# Side chain by side chain: a minibinder for TsaE

TsaE is a bacterial protein that helps make threonylcarbamoyladenosine, a modification of tRNA. The target here came from Actinomycetes, and its sequence may cover just one domain. The site was made mostly of loops, with exposed aromatic rings among acidic and basic side chains.

Target sequence: MTDGAFVVEARLPTAAATERLGASLAGLLRRGDVVVLTGPLGAGKTTLTRGLGAALDVRGGVSSPTFVLARTHPPLGDGPALVHVDAYRLADALELDDLDLDLDVSVTVIEWGRDVVDVLTDSWLDIELERPRADDGDTPRPADGADPEDDDHDVPRGVRVTAIGDRWRSPDTLAELRAAVAGAGDVDARD

Starting minibinder, 64 residues: SKRERIRALLEIQKELFRANGGRDPEEYAYALRKALFAEAGEDEELREFAREIFKEFVEFMENQ

The predicted pose of the binder on its target:
Amino acid sequence: MTDGAFVVEARLPTAAATERLGASLAGLLRRGDVVVLTGPLGAGKTTLTRGLGAALDVRGGVSSPTFVLARTHPPLGDGPALVHVDAYRLADALELDDLDLDLDVSVTVIEWGRDVVDVLTDSWLDIELERPRADDGDTPRPADGADPEDDDHDVPRGVRVTAIGDRWRSPDTLAELRAAVAGAGDVDARD
Amino acid sequence: SKRERIRALLEIQKELFRANGGRDPEEYAYALRKALFAEAGEDEELREFAREIFKEFVEFMENQ
């Protein structure tokens, strides 16, 4: 197995593609898995998490946990819960311990947590979502007042998924991850 | 000193955040947190100081 981290990149042409990526990843994720999301406002972090939550069949609508730090979405069936965290205000990731979150039985999604996740786990998926912009820079930004998490302008964006740690070492698991990312994204480069 | 550099990082980030019109607070907080803990390294006293400085920045952003 390679000594370096496994990386896969794609283009997500629409908000729907971002949601599909979340749904596809849910098929690979298990209790105790951690996903870190990095990207500016409007890049699709909550959209991806919504797709993931729907595919995990969790209770409740997924929305940004900005004002409450973390939300737990219990499963409707036998699957894992979803824990959704916004870590940008955290000075120390150990603050999450005070919230009595049962991370071992959940799939945990952490926005803005790349630099703090390693105190919580040795294995995670690191997902970076680029700021939406036109292919050549001519497409206007979404209008002010639009819900940033409801991006229906179909502005393309890049995604970079990095698999970290022993959980993600198996070649079969990494092949499934690559397929999930490619299936959600733009595969025109093969043409 | 490293404490002086850590404090300077806060002031620089405040200026950059204001120059960006107070937008994208998550991105500015994330960037500062990385810089502070890179400067503090493994020195626990400096790490505690970095935590205090980071909290000052979060409060600064919330008061904008």

At the start, the binder's second helix lay against target residues Y88, W112 and D115, while its third helix ran along the target loop from R89 to D92. A script chose the swaps, and each variant was built on and compared with the best design so far, the incumbent. All structures and binding outcomes here are computational predictions, not measured in any experiment.

## 1. Q13E

The first swap, Q13E, put a negative charge on the binder's first helix, where the glutamine had no lasting contact with TsaE. The variant ranked worse than the starting design and was dropped. The glutamate did not engage the target either, so the contacts offer no explanation.

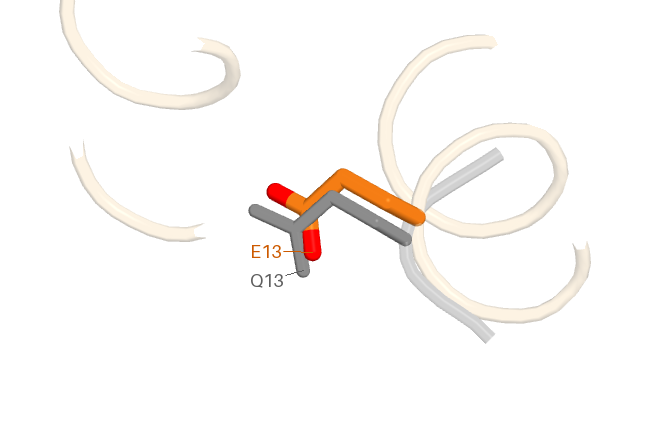
Q13E, with the old side chain in gray and the new one in orange; target residues, blue in these close-ups, are too distant to appear here. The close-ups each come from a single predicted structure, whose polar contacts are dashed; the text counts only contacts that most of the models share.

## 2. E62Y

Near the end of the third helix, binder E62 formed a salt bridge with target R89. E62Y exchanged that acid for an aromatic ring, and it came out behind in the prediction, leaving the starting design in place.

The tyrosine lay against R89 and hydrogen-bonded to both it and target Y88. Those contacts apparently did not make up for the lost charge pair.

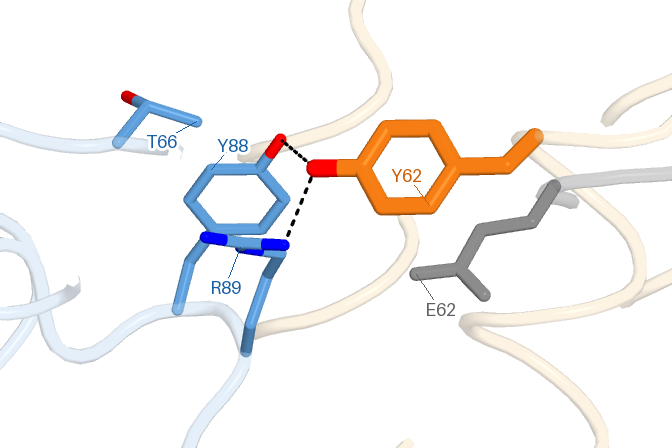
E62Y beside target residues T66, Y88 and R89.

## 3. A29W

A29W placed the largest side chain on the second helix, where a small alanine had rested against target Y88. It ranked far worse and was discarded.

The binder could no longer be placed on the target with confidence. A plausible reading is that the helix passed close enough to Y88 to leave room for a methyl group but not an indole ring.

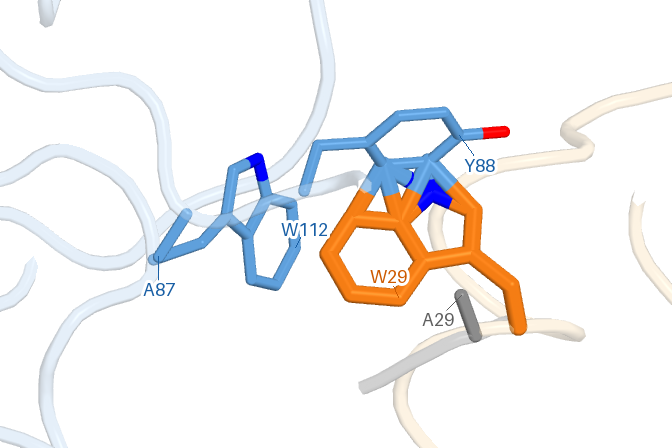
A29W with target residues A87, Y88 and W112.

## 4. F54W

Binder F54, on the third helix, lay across target R89, L90 and A91. F54W kept the position aromatic while enlarging the ring system. The variant came out far behind the starting design, with no reliable binding geometry.

Tryptophan is wider than phenylalanine and carries a polar NH, so it may simply have been a poor fit for this stretch of loop.

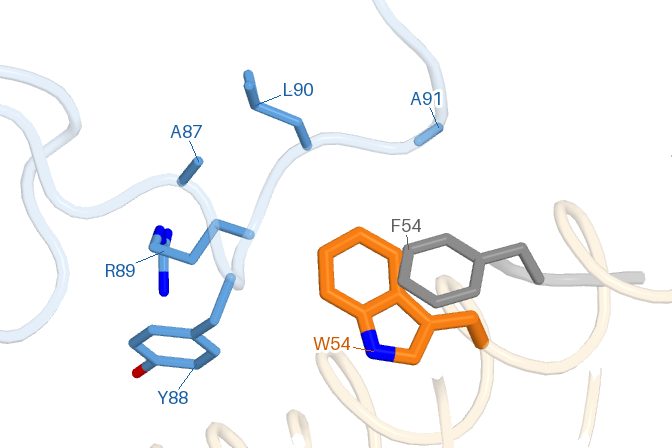
F54W along the target segment from A87 to A91.

## 5. E62D

E62D shortened the binder glutamate that paired with target R89 by one methylene group. This variant ranked better and became the incumbent.

The aspartate kept the same salt bridge, so the contacts alone do not explain the gain. A shorter side chain has less freedom to lose when held in place, which may have helped. Together with the tyrosine result, this suggested that a compact acid suited the position.

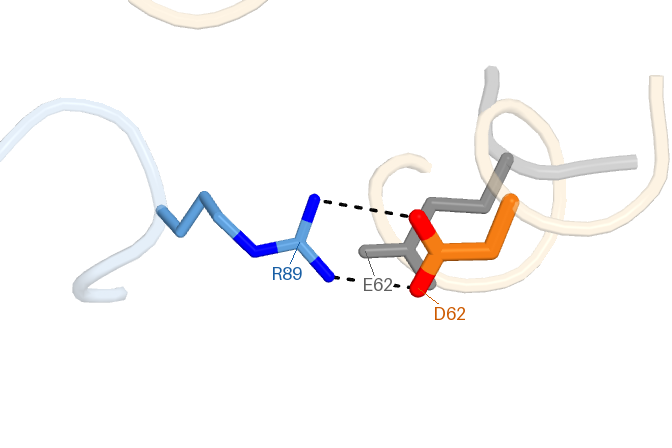
E62D next to target R89.

## 6. K55W

In the new incumbent, K55 on the third helix touched target A91 and formed a salt bridge with target E95. K55W replaced it with a neutral, rigid ring system. The result ranked far worse, and the lysine stayed.

The modeled complex became too uncertain to read contacts from. Lost charge, added bulk or both could have been responsible.

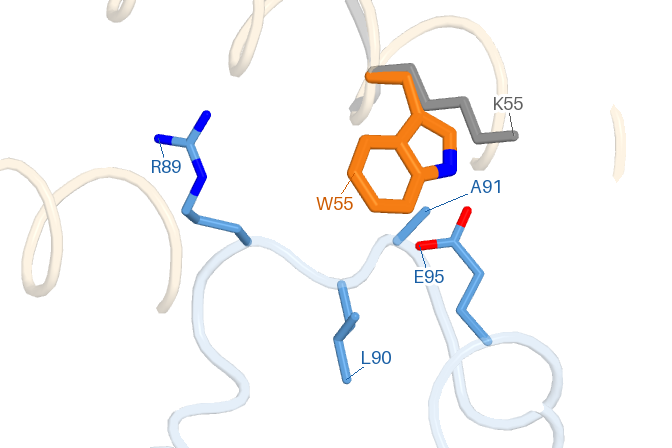
K55W overlaid on the incumbent's pose, with target R89, L90, A91 and E95.

## 7. R33F

Binder R33 reached from the second helix to hydrogen-bond with the target backbone at A87, L90 and W112. It also paired with target D115 and leaned on V116. R33F substituted a nonpolar ring, and the variant came out far behind.

No dependable pose emerged. Phenylalanine has neither a charge nor side-chain hydrogen-bond donors, so it probably left the arginine's polar partners unsatisfied.

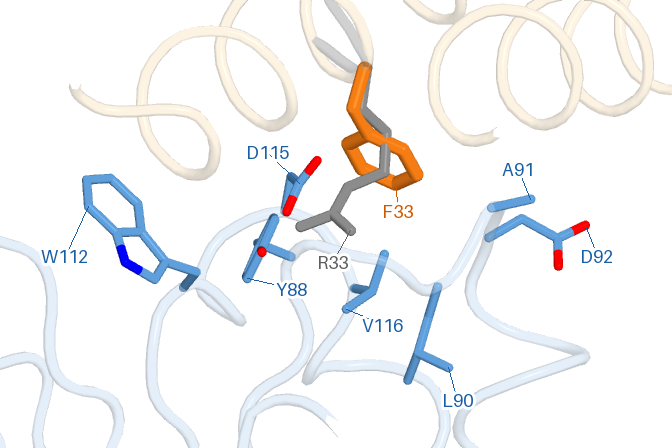
R33F superimposed on the incumbent's pose, among target residues including L90, W112, D115 and V116.

## 8. R33W

R33W tried tryptophan in place of the same arginine, with its bonds to the target backbone and D115. This too ranked far worse, and the binder's placement was again unresolved.

Although an indole can donate a hydrogen bond, it seems a poor substitute for a charged guanidinium group, which donates in several directions at once.

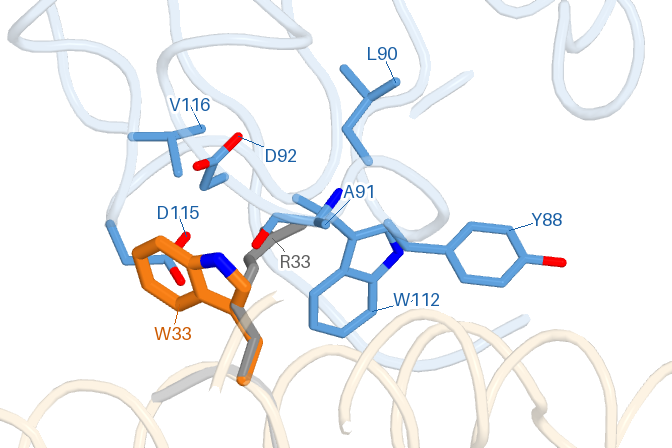
R33W laid onto the incumbent's pose, near target Y88, L90, W112 and D115.

## 9. R33A

R33A cut the arginine back to a methyl group, removing its reach to the target backbone, D115 and V116. The prediction put this variant far behind, and the incumbent kept R33.

Once more there was no trustworthy pose. Because a small residue fared as poorly as the large ones, crowding alone was an unlikely cause. The common thread was probably the loss of arginine's polar network.

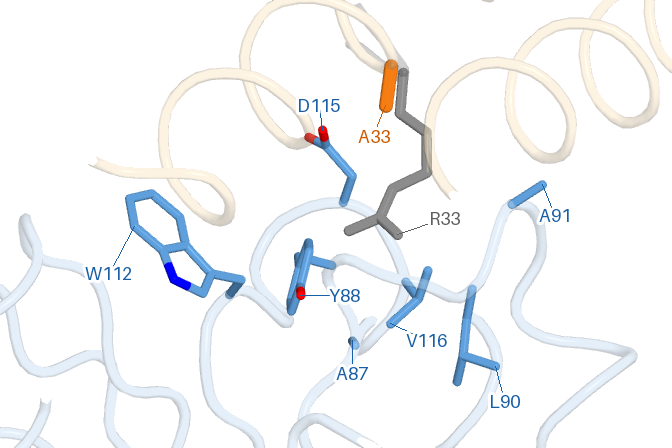
R33A with target residues including A87, L90, W112 and D115.

## 10. E26K

E26K reversed a charge on the second helix. In the incumbent, E26 sat against target Y88 and W112, hydrogen-bonded to W112 and paired with target K45, but it also lay near the target acids D86 and E111. The variant came out ahead, so K26 was carried forward alongside D62.

The lysine formed a salt bridge with D86 and a hydrogen bond with target T66, while staying against both aromatic rings. Turning repulsion from D86 into attraction was the likely benefit.

Contacts shifted elsewhere too. Binder Y30 picked up target T38 and R114, while binder A29, F37 and K55 lost their links to target Y88, D92 and E95, respectively.

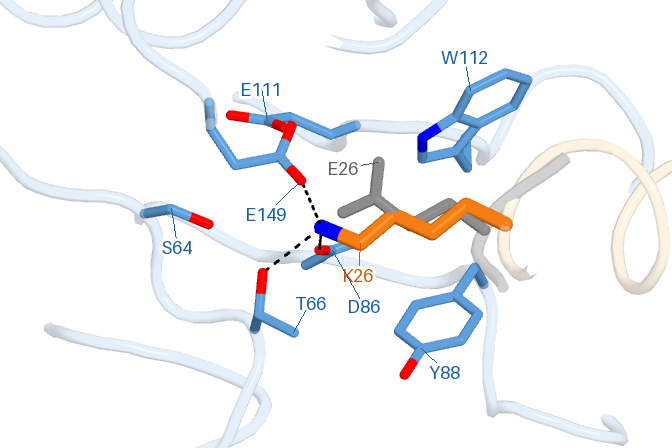
E26K surrounded by target residues including T66, D86, Y88, E111 and W112.

## 11. V58I

Binder V58 touched target R89 from the third helix, and V58I lengthened it by one carbon. The ranking was essentially unchanged, so valine remained.

Isoleucine met R89 just as valine had, and binder K55 regained its salt bridge with target E95. The position appeared to tolerate a little more bulk without rewarding it.

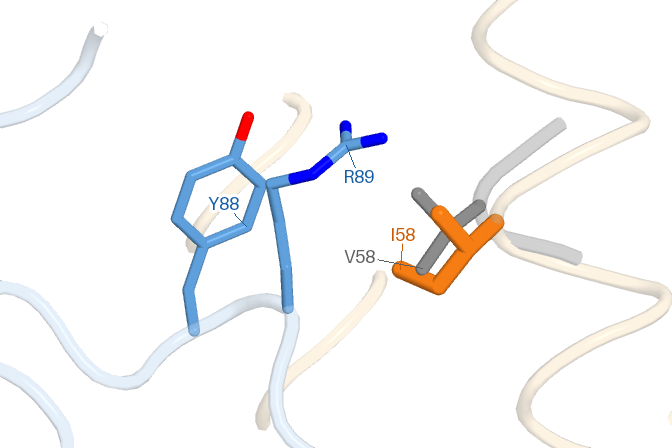
V58I near target Y88 and R89.

## 12. E27Y

On the second helix, binder E27 rested against target P40 and W112. E27Y brought an aromatic ring to that spot. The variant ranked worse and was set aside.

Tyrosine kept the W112 contact but lost P40. The swap also removed a negative charge near target R131, the glutamate's partner in the starting design, and either loss may have mattered.

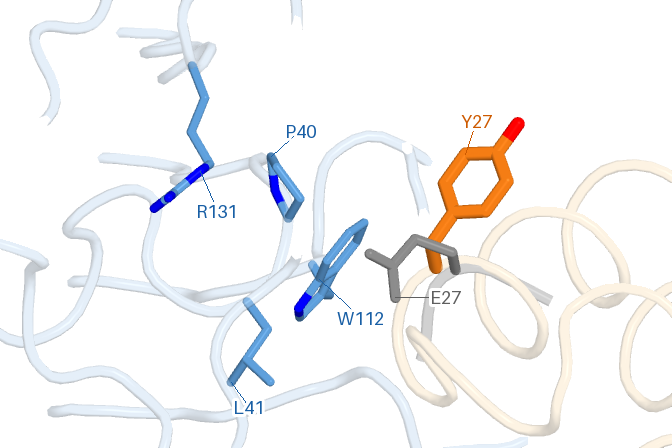
E27Y with target P40, L41, W112 and R131.

## 13. L10Y

L10Y changed a first-helix leucine that made no consistent contact with TsaE. It came out about level with the incumbent and was not adopted. The tyrosine also stayed off the interface, which fits the lack of an effect.

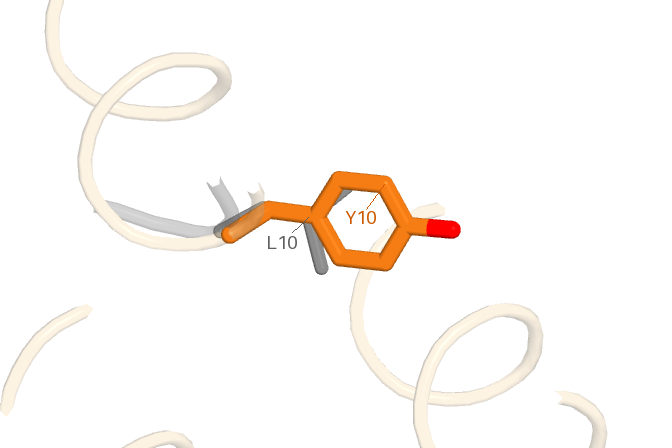
L10Y, with no target residue near enough to be shown.

## 14. F37Q

Binder F37, on the second helix, only grazed target A91 in the incumbent. F37Q traded its hydrophobic ring for a polar amide. This variant ranked better, and Q37 joined K26 and D62 in the new incumbent.

The glutamine settled against target D115 and hydrogen-bonded to it. Meanwhile, binder R33 gained contact with target A91, binder K55 paired with target E95 again, and binder Y30 lost touch with target R114. An amide able to bond to a nearby carboxylate probably suited this acidic patch better than a ring with little to cover.

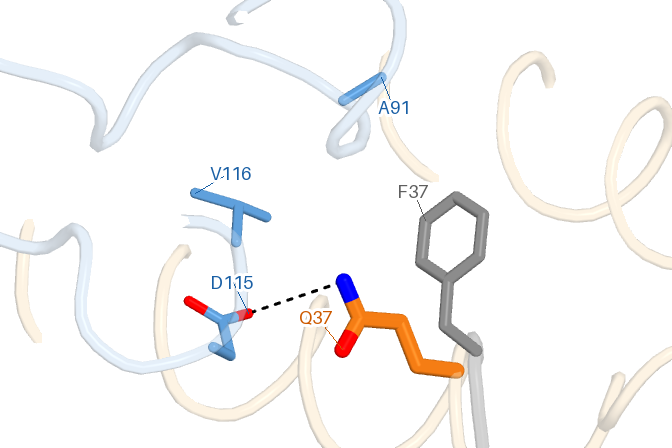
F37Q beside target A91, D115 and V116.

## 15. D24E

In the loop before the second helix, binder D24 had only marginal contact with target L41 and R131. D24E extended the acid's reach. The variant ranked about the same, and the aspartate was retained.

The glutamate did form a salt bridge with R131 and a hydrogen bond to the L41 backbone. Perhaps the cost of ordering a longer side chain on a loop offset those additions.

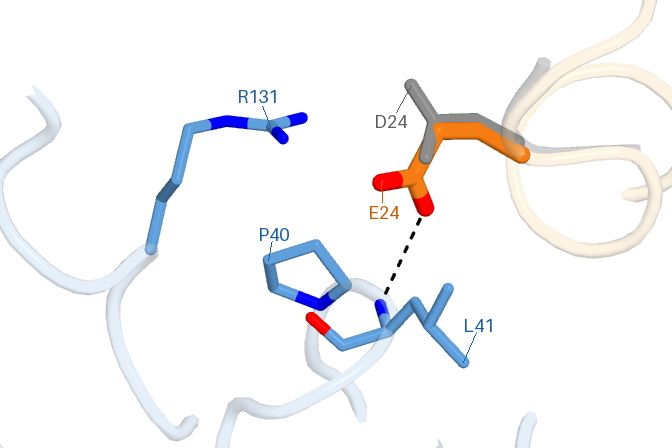
D24E with target P40, L41 and R131.

## 16. Y30G

Binder Y30 spread across target T38, W112 and D115 from the second helix. Y30G removed its side chain altogether. The variant fell far behind in the prediction and was rejected.

No convincing arrangement of the complex remained. Glycine gives up the ring's broad contact surface and also tends to destabilize helices, and this swap could not separate the two effects.

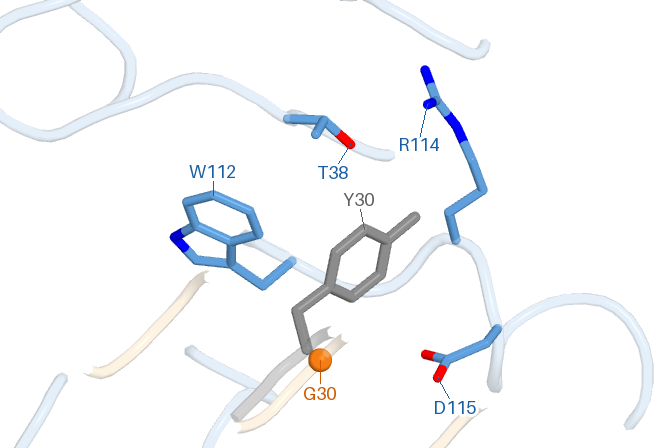
Y30G facing target T38, W112, R114 and D115.

## 17. R51Y

R51Y replaced a third-helix arginine that touched target A91 and formed a salt bridge with target D92. It ranked far worse, so the incumbent stood.

The tyrosine lay against target A91, D92 and E95, but the salt bridge was gone. A neutral ring beside those acids was probably a poor exchange for a positive charge, even though it touched more residues.

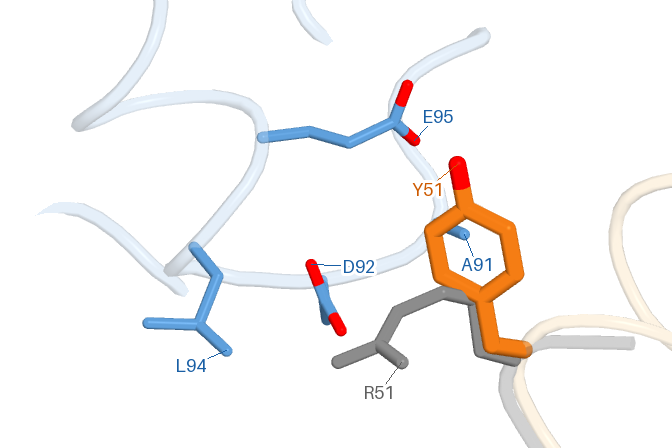
R51Y with target A91, D92, L94 and E95.

## The final design

The best design overall was variant 14, carrying E26K + F37Q + E62D. It ranked far better than the start, and its interface was predicted with confidence.

Final sequence: SKRERIRALLEIQKELFRANGGRDPKEYAYALRKALQAEAGEDEELREFAREIFKEFVEFMDNQ

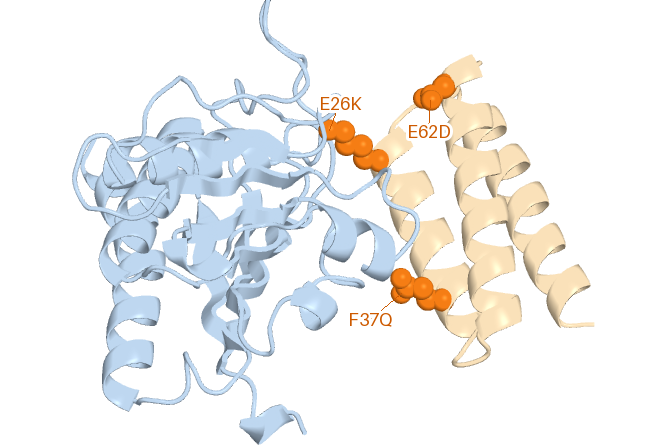
The whole final complex, with the target in pale blue, the binder in pale orange and the side chains changed from the start as orange spheres.

## What TsaE wants from a binder

On the binder's second helix, the predictions favor arginine at position 33, where it bonded to the target backbone and D115. Neither aromatic rings nor alanine could stand in for it. They also favor keeping tyrosine at 30, against target T38, W112 and D115, and a polar hydrogen-bond donor such as glutamine at 37, facing D115.

Around that center, the predictions favor matched charges. In the final model, binder K26 paired with target D86 and E149, and binder E27 with target R131. On the third helix, binder R51 and K55 met target D92 and E95, while a short acid at 62 suited target R89. Phenylalanine at 54 supplied the packing along that loop.

The main thing to avoid is extra aromatic bulk at the interface. Tryptophan at binder positions 29, 54 and 55 ranked far worse, and tyrosine lost ground wherever it replaced a charged residue. Added contacts alone did not ensure better predicted binding. The predictions favor side chains whose size, charge and hydrogen bonding complement the patch of target in front of them.